# Nanobody variants against an Aquirufa response regulator receiver protein

The target was a response regulator receiver protein from Aquirufa, possibly a single domain of it.

Target sequence: MKIHNVLVVGKNEAIVALLIKLVNKYPELFALGTCELEEVPTICQISPVDVLLFSSGLCLAEEKDISQKVAQFHSNVKTVEHFGGGSGLLRTELNQALGLILACPE

Starting nanobody, numbered sequentially along the chain: EVQVVESGGGLVQPGGSLRLSCAASGFSFSESFNLIAWYRQAPGNQHERVAIILDDGTTKYPDSVKGRFTISRDNAKNTGYLQMNSLKSEDTAVYYCARQAHGDRHKTDRVYWGQGTQVTVSS

All structures and outcomes here were computed predictions, not measurements.

## 1. Positions 60 and 102

Valine in place of binder Lys60, with lysine in place of His102, gave a loss of predicted affinity against the starting design, which remained the template. Lys60, in CDR2, had hydrogen-bonded to the backbone of target Asn24, Tyr26 and Leu29, which a valine side chain cannot do. His102, in CDR3, had rested against target Ala17. The variant could not be placed reliably, and the two effects were not separable.

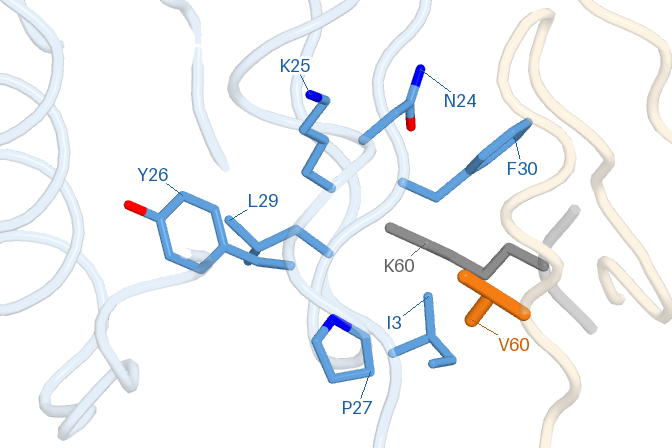
Valine (orange) in place of binder Lys60 (gray), with target Asn24, Tyr26 and Leu29 in blue. Each close-up shows one of several predicted models, with close polar atoms joined by dashes; only those that persist from model to model count as bonds in the text.

## 2. Positions 35 and 54

With asparagine in place of Leu35 and histidine in place of Leu54, the binder's predicted engagement was greatly impaired. Leu35 had only grazed target Ile20, Asn24, Ala31 and Leu32, and Leu54 had brushed target Lys21 and Asn24. No dependable binding orientation emerged, suggesting that at least one leucine mattered more than its light contacts implied.

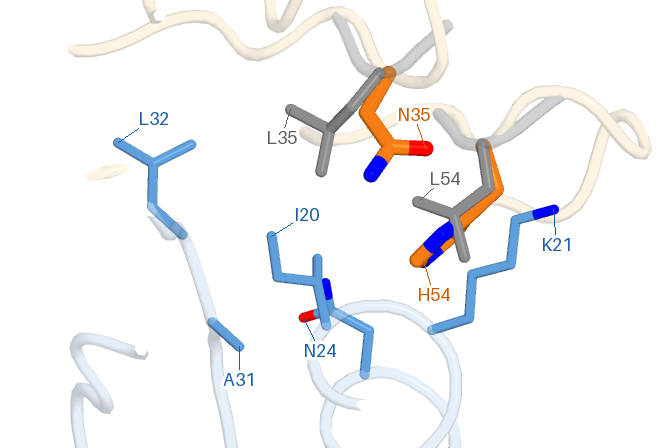
Asparagine and histidine in place of binder Leu35 and Leu54, laid onto the earlier pose near target Ile20, Asn24 and Leu32.

## 3. Position 102

Tyrosine in place of binder His102 appeared to boost predicted binding. The larger ring kept the contact with target Ala17, reached Ile20 on the same helix and hydrogen-bonded to the backbone of target Gly33. Elsewhere, binder Tyr39 gained a hydrogen bond to target Ser47. Better coverage of the helix's nonpolar face may have helped, and this variant became the template.

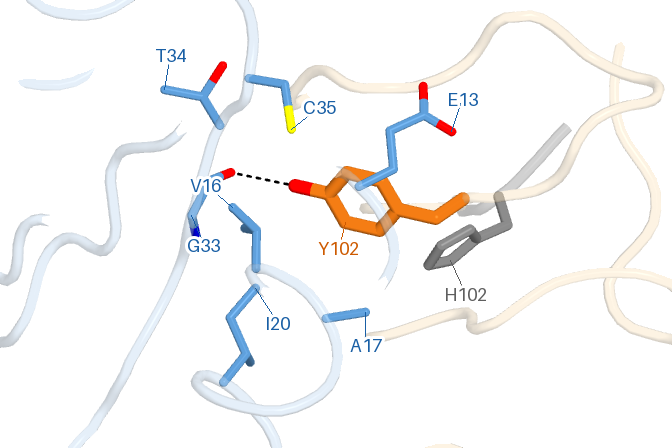
Tyrosine in place of binder His102, near target Ala17, Ile20 and Gly33.

## 4. Position 60

Threonine in place of binder Lys60 was classed as strongly affinity-reducing in the prediction. Lysine had bonded to the backbone of target Asn24, Tyr26 and Leu29 and touched Pro27, whereas the variant had no credible placement. Threonine, like valine, was probably too short to stand in for a charged amine reaching backbone carbonyls.

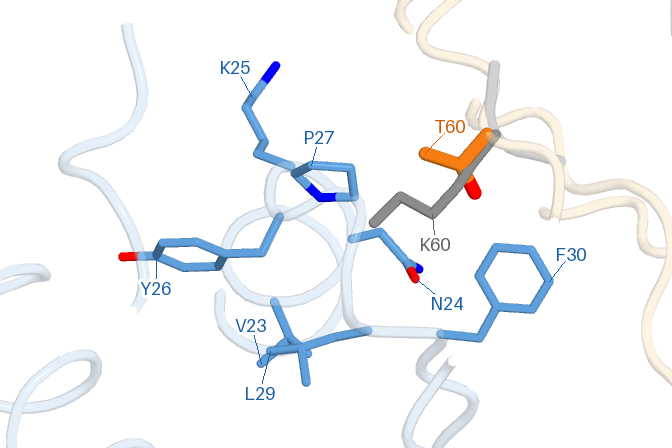
Threonine in place of binder Lys60, near target Asn24, Tyr26, Pro27 and Leu29.

## 5. Position 31

The variant with leucine in place of binder Glu31 seemed, as modelled, to bind far more strongly than the template. Neither residue at this CDR1 position touched the target consistently. Hydrogen bonds from binder Lys60, Asp63 and Tyr102 to the backbone of target Asn24, Met1 and Gly33, respectively, even disappeared. The contacts did not explain the gain, though removing a charge or changing the loop's preferred shape might have contributed. Leu31 was carried forward.

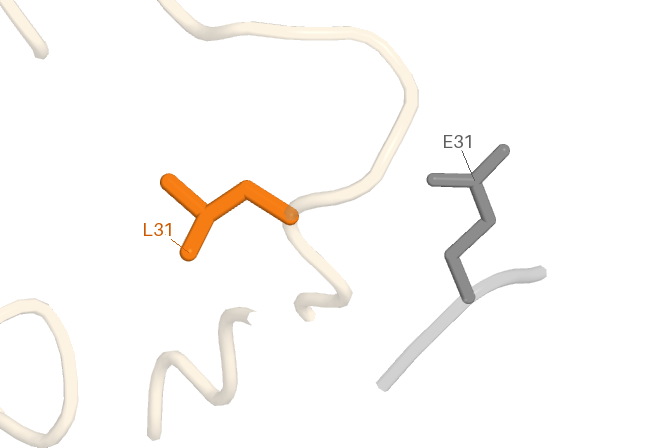
Leucine in place of binder Glu31, with the old binder laid onto the new pose and no target residue close enough to draw.

## 6. Position 54

Histidine in place of binder Leu54, now alone, led to a large loss of predicted affinity. Leucine had lain against target Asn24 and Phe30, and the variant yielded no trustworthy complex. A rigid, polar ring may have fitted this spot poorly, which could have sufficed to cause the loss in variant 2.

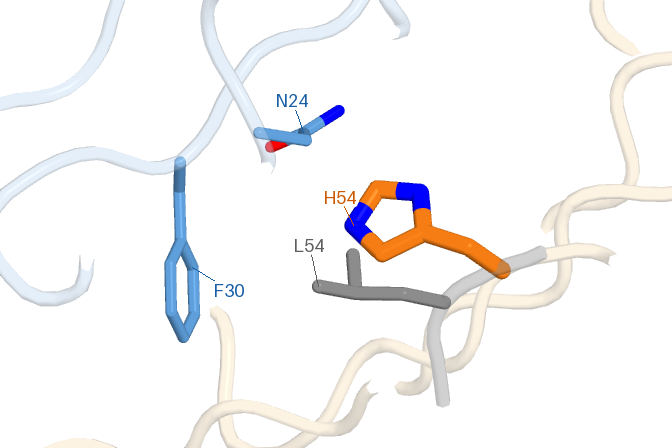
Histidine in place of binder Leu54, beside target Asn24 and Phe30.

## 7. Position 100

When the binder took on arginine in place of Gln100, its expected engagement was severely impaired. Glutamine had contacted target Ile20 and Gly33 and hydrogen-bonded to the Gly33 backbone. The variant's position on the target was uncertain, but a longer, charged side chain plausibly lacked room there.

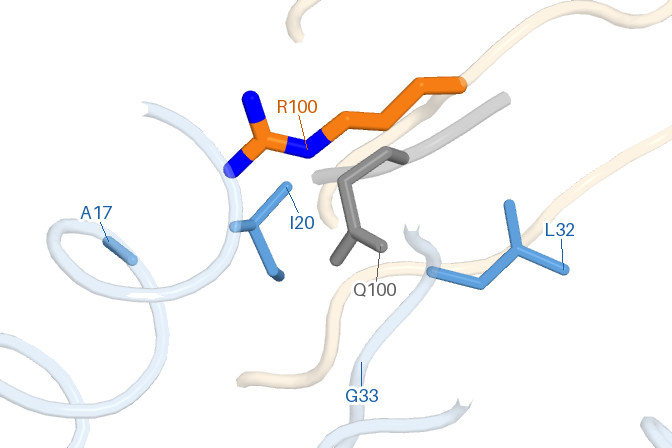
Arginine in place of binder Gln100, near target Ile20, Leu32 and Gly33.

## 8. Positions 52 and 109

Glycine in place of binder Ile52, together with isoleucine in place of Asp109, appeared to improve computed binding. Gly52 gave up most of the contact with target Phe30. Ile109 kept aspartate's contact with target Glu13 and its main-chain hydrogen bond with Cys35, while adding packing against target Val16, Ala17 and Thr34.

CDR1 also engaged: the binder's Ser32 backbone bonded to target Lys21, and binder Phe33 met target Ala17 and Ile20. Some contacts lapsed, including that of binder Tyr102 with target Ile20. This comparison could not divide the credit, and both substitutions entered the template.

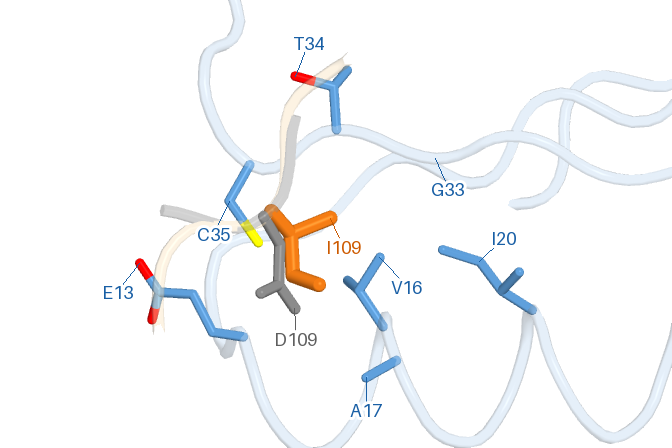
Isoleucine in place of binder Asp109, near target Glu13, Val16, Ala17 and Cys35.

## 9. Position 110

Histidine in place of binder Arg110 was predicted to be affinity-neutral, and the template was kept. Arginine had leaned on target Glu36 and formed a salt bridge with Glu39, while histidine simply packed against Glu39. Binder Thr108 picked up the Glu36 contact. The salt bridge seemed dispensable, as charge pairs competing with water often are.

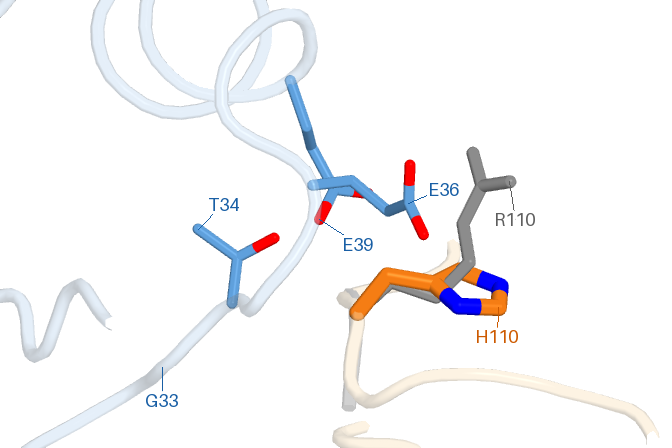
Histidine in place of binder Arg110, near target Glu36 and Glu39.

## 10. Position 109

With aspartate back in place of Ile109, the binder seemed in the model to bind about as strongly as the template. Aspartate retained the main-chain bond with target Cys35, but lost isoleucine's packing and sat near the like charge of target Glu36. The CDR1 contacts gained in variant 8 also vanished. This pointed to Gly52 as the likelier source of that earlier gain, for reasons its contacts did not reveal. The template kept Ile109.

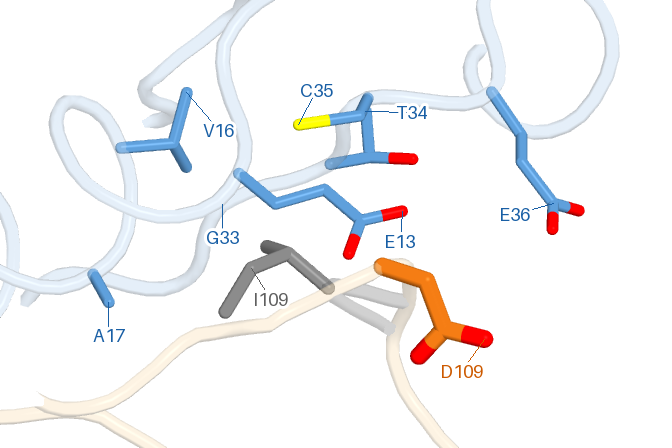
Aspartate in place of binder Ile109, near target Glu13, Cys35 and Glu36.

## 11. Positions 54 and 108

Arginine in place of binder Leu54, with asparagine in place of Thr108, lowered predicted affinity. Arg54 still lay against target Asn24 and added a hydrogen bond to its backbone. Asn108 lost threonine's faint contact with target Glu13 and Glu36. CDR1 contacts also fell away, but the same ones had gone without penalty in variant 10, so the cause remained unclear.

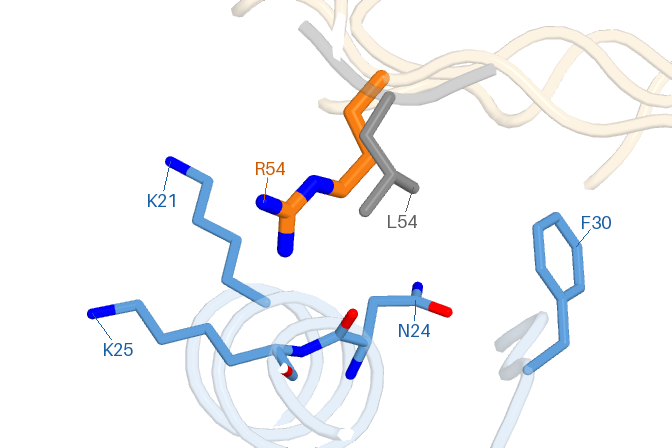
Arginine in place of binder Leu54, near target Lys21, Asn24 and Lys25.

## 12. Positions 109 and 110

Given asparagine in place of Ile109 and phenylalanine in place of Arg110, the binder's predicted engagement was preserved. Asn109 touched target Glu39 and no longer bonded to Cys35. Phe110 spread across target Glu13, Thr34, Cys35 and Glu36, with a backbone hydrogen bond to Glu39 replacing the salt bridge. The ring may have compensated for isoleucine's lost packing. Neither substitution was retained.

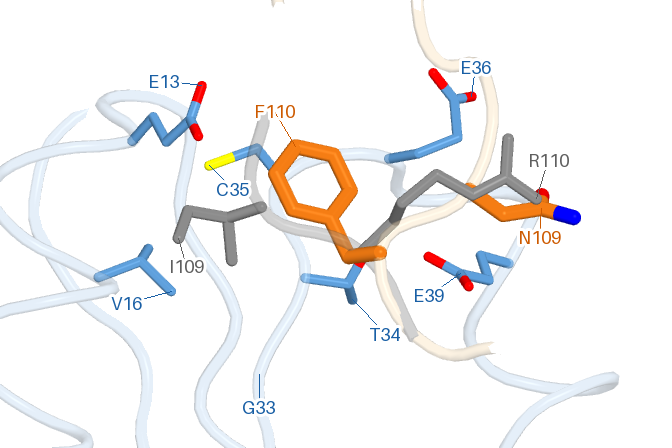
Asparagine and phenylalanine in place of binder Ile109 and Arg110, near target Glu13, Cys35 and Glu39.

## 13. Position 110

Lysine in place of binder Arg110 appeared neutral for computed binding. It lay along target Glu36 and Glu39 without arginine's salt bridge, again suggesting that the bridge contributed little. Arg110 stayed in the template.

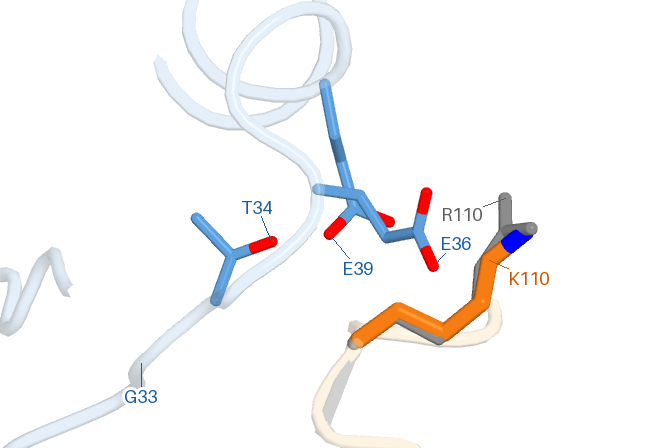
Lysine in place of binder Arg110, near target Glu36 and Glu39.

## 14. Position 54

The prediction classed isoleucine in place of binder Leu54 as affinity-neutral. It packed against target Asn24 as leucine had, although binder Tyr39 lost contact with target Leu32. An aliphatic side chain of equal size apparently served as well, and the template was unchanged.

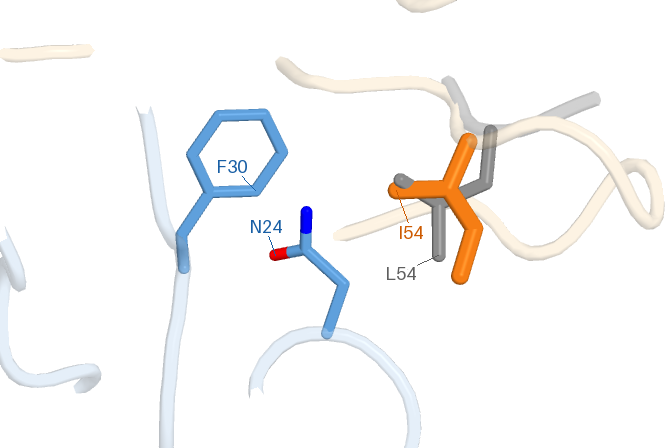
Isoleucine in place of binder Leu54, beside target Asn24 and Phe30.

## 15. Positions 54 and 109

A variant with valine in place of both binder Leu54 and Ile109 was modelled to bind about as strongly as the template. Val54 touched target Phe30 as well as Asn24. Val109 lost target Ala17 and Thr34 but kept Glu13, Val16 and the main-chain bond with Cys35. Both sites seemed to tolerate a smaller aliphatic residue, though neither valine was carried forward.

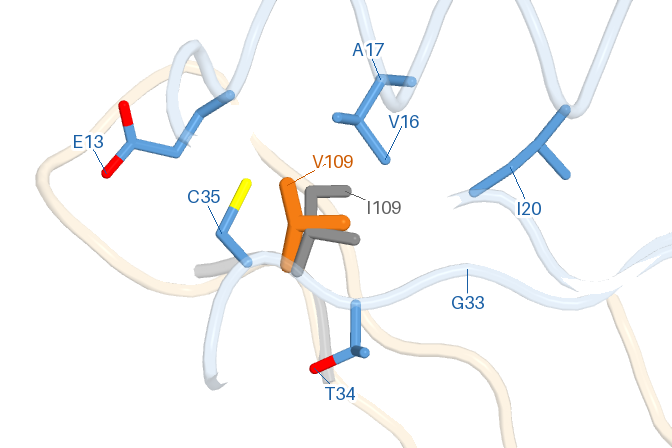
Valine in place of binder Ile109, near target Glu13, Val16 and Cys35.

## 16. Positions 35 and 100

Arginine in place of binder Leu35, with tyrosine in place of Gln100, produced a large drop in predicted affinity. Leu35 had packed against target Leu32, and Gln100 had bonded to the neighbouring Gly33 backbone. No reliable arrangement was found for the variant. Either bulkier residue could have crowded this target strand.

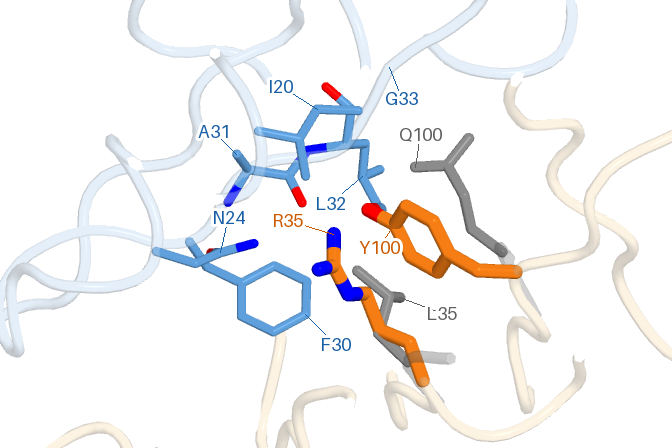
Arginine and tyrosine in place of binder Leu35 and Gln100, near target Ile20, Leu32 and Gly33.

## 17. Positions 100 and 110

Once the binder carried serine in place of Gln100 and histidine in place of Arg110, its expected engagement was greatly impaired. Ser100 still bonded to the backbone of target Gly33 and also touched Leu32. His110 kept target Glu36 but lost the salt bridge, and binder Ser32 and Phe33 lost their contacts with target Lys21. Because His110 alone had been neutral, serine was the likelier cause, suggesting that glutamine's length and fit mattered beyond its hydrogen bond.

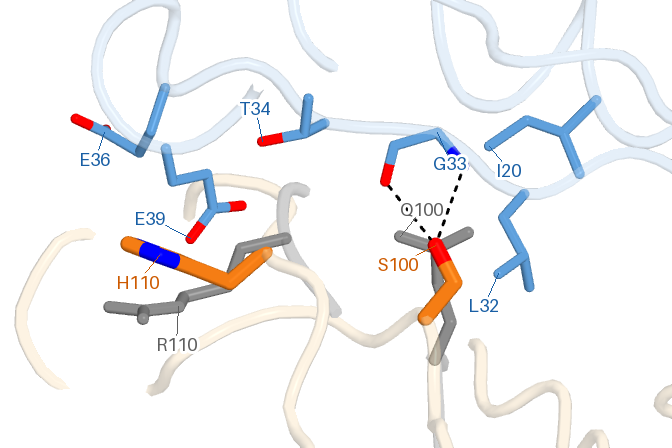
Serine and histidine in place of binder Gln100 and Arg110, near target Leu32, Gly33 and Glu36.

## Final design

The best design overall was variant 8, predicted to bind far better than the start. It carried leucine in place of Glu31, glycine in place of Ile52, tyrosine in place of His102 and isoleucine in place of Asp109.

Final sequence: EVQVVESGGGLVQPGGSLRLSCAASGFSFSLSFNLIAWYRQAPGNQHERVAGILDDGTTKYPDSVKGRFTISRDNAKNTGYLQMNSLKSEDTAVYYCARQAYGDRHKTIRVYWGQGTQVTVSS

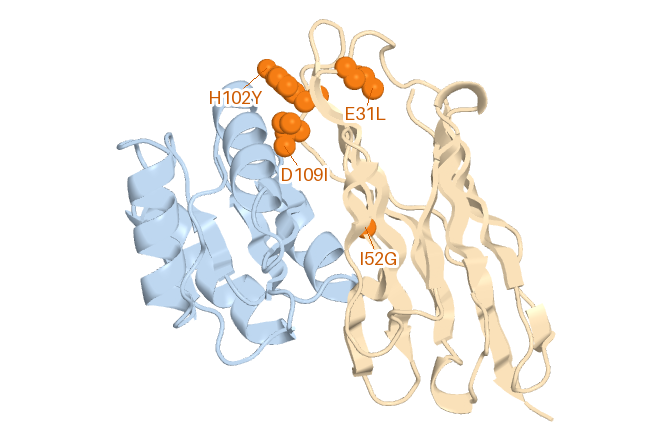
The final complex, with the target pale blue, the binder pale orange and side chains differing from the start as orange spheres.

## What this target wants from a binder

The predictions favored two polar binder residues that reached the target's backbone: Lys60 at Asn24, Tyr26 and Leu29, and Gln100 at Gly33. Around them, they favored tyrosine at binder position 102, against the helix bearing target Ala17, and an aliphatic residue at 54, beside target Asn24. Leucine was strongly preferred to glutamate at 31, and glycine probably helped at 52, although direct contacts explained neither.

Binder Leu35, Tyr39, Val111 and Trp113 together covered the nonpolar target residues Leu32, Ile43 and Ile46, but none was varied alone. Binder positions 109 and 110 tolerated quite different side chains, and extra packing or a salt bridge there brought no clear predicted benefit.

The predictions argued against short side chains at 60, histidine at 54 and replacing Gln100 with arginine or, probably, serine. Tyrosine at 100, arginine at 54, and asparagine or arginine at 35 were also suspect, though each was seen only alongside another substitution.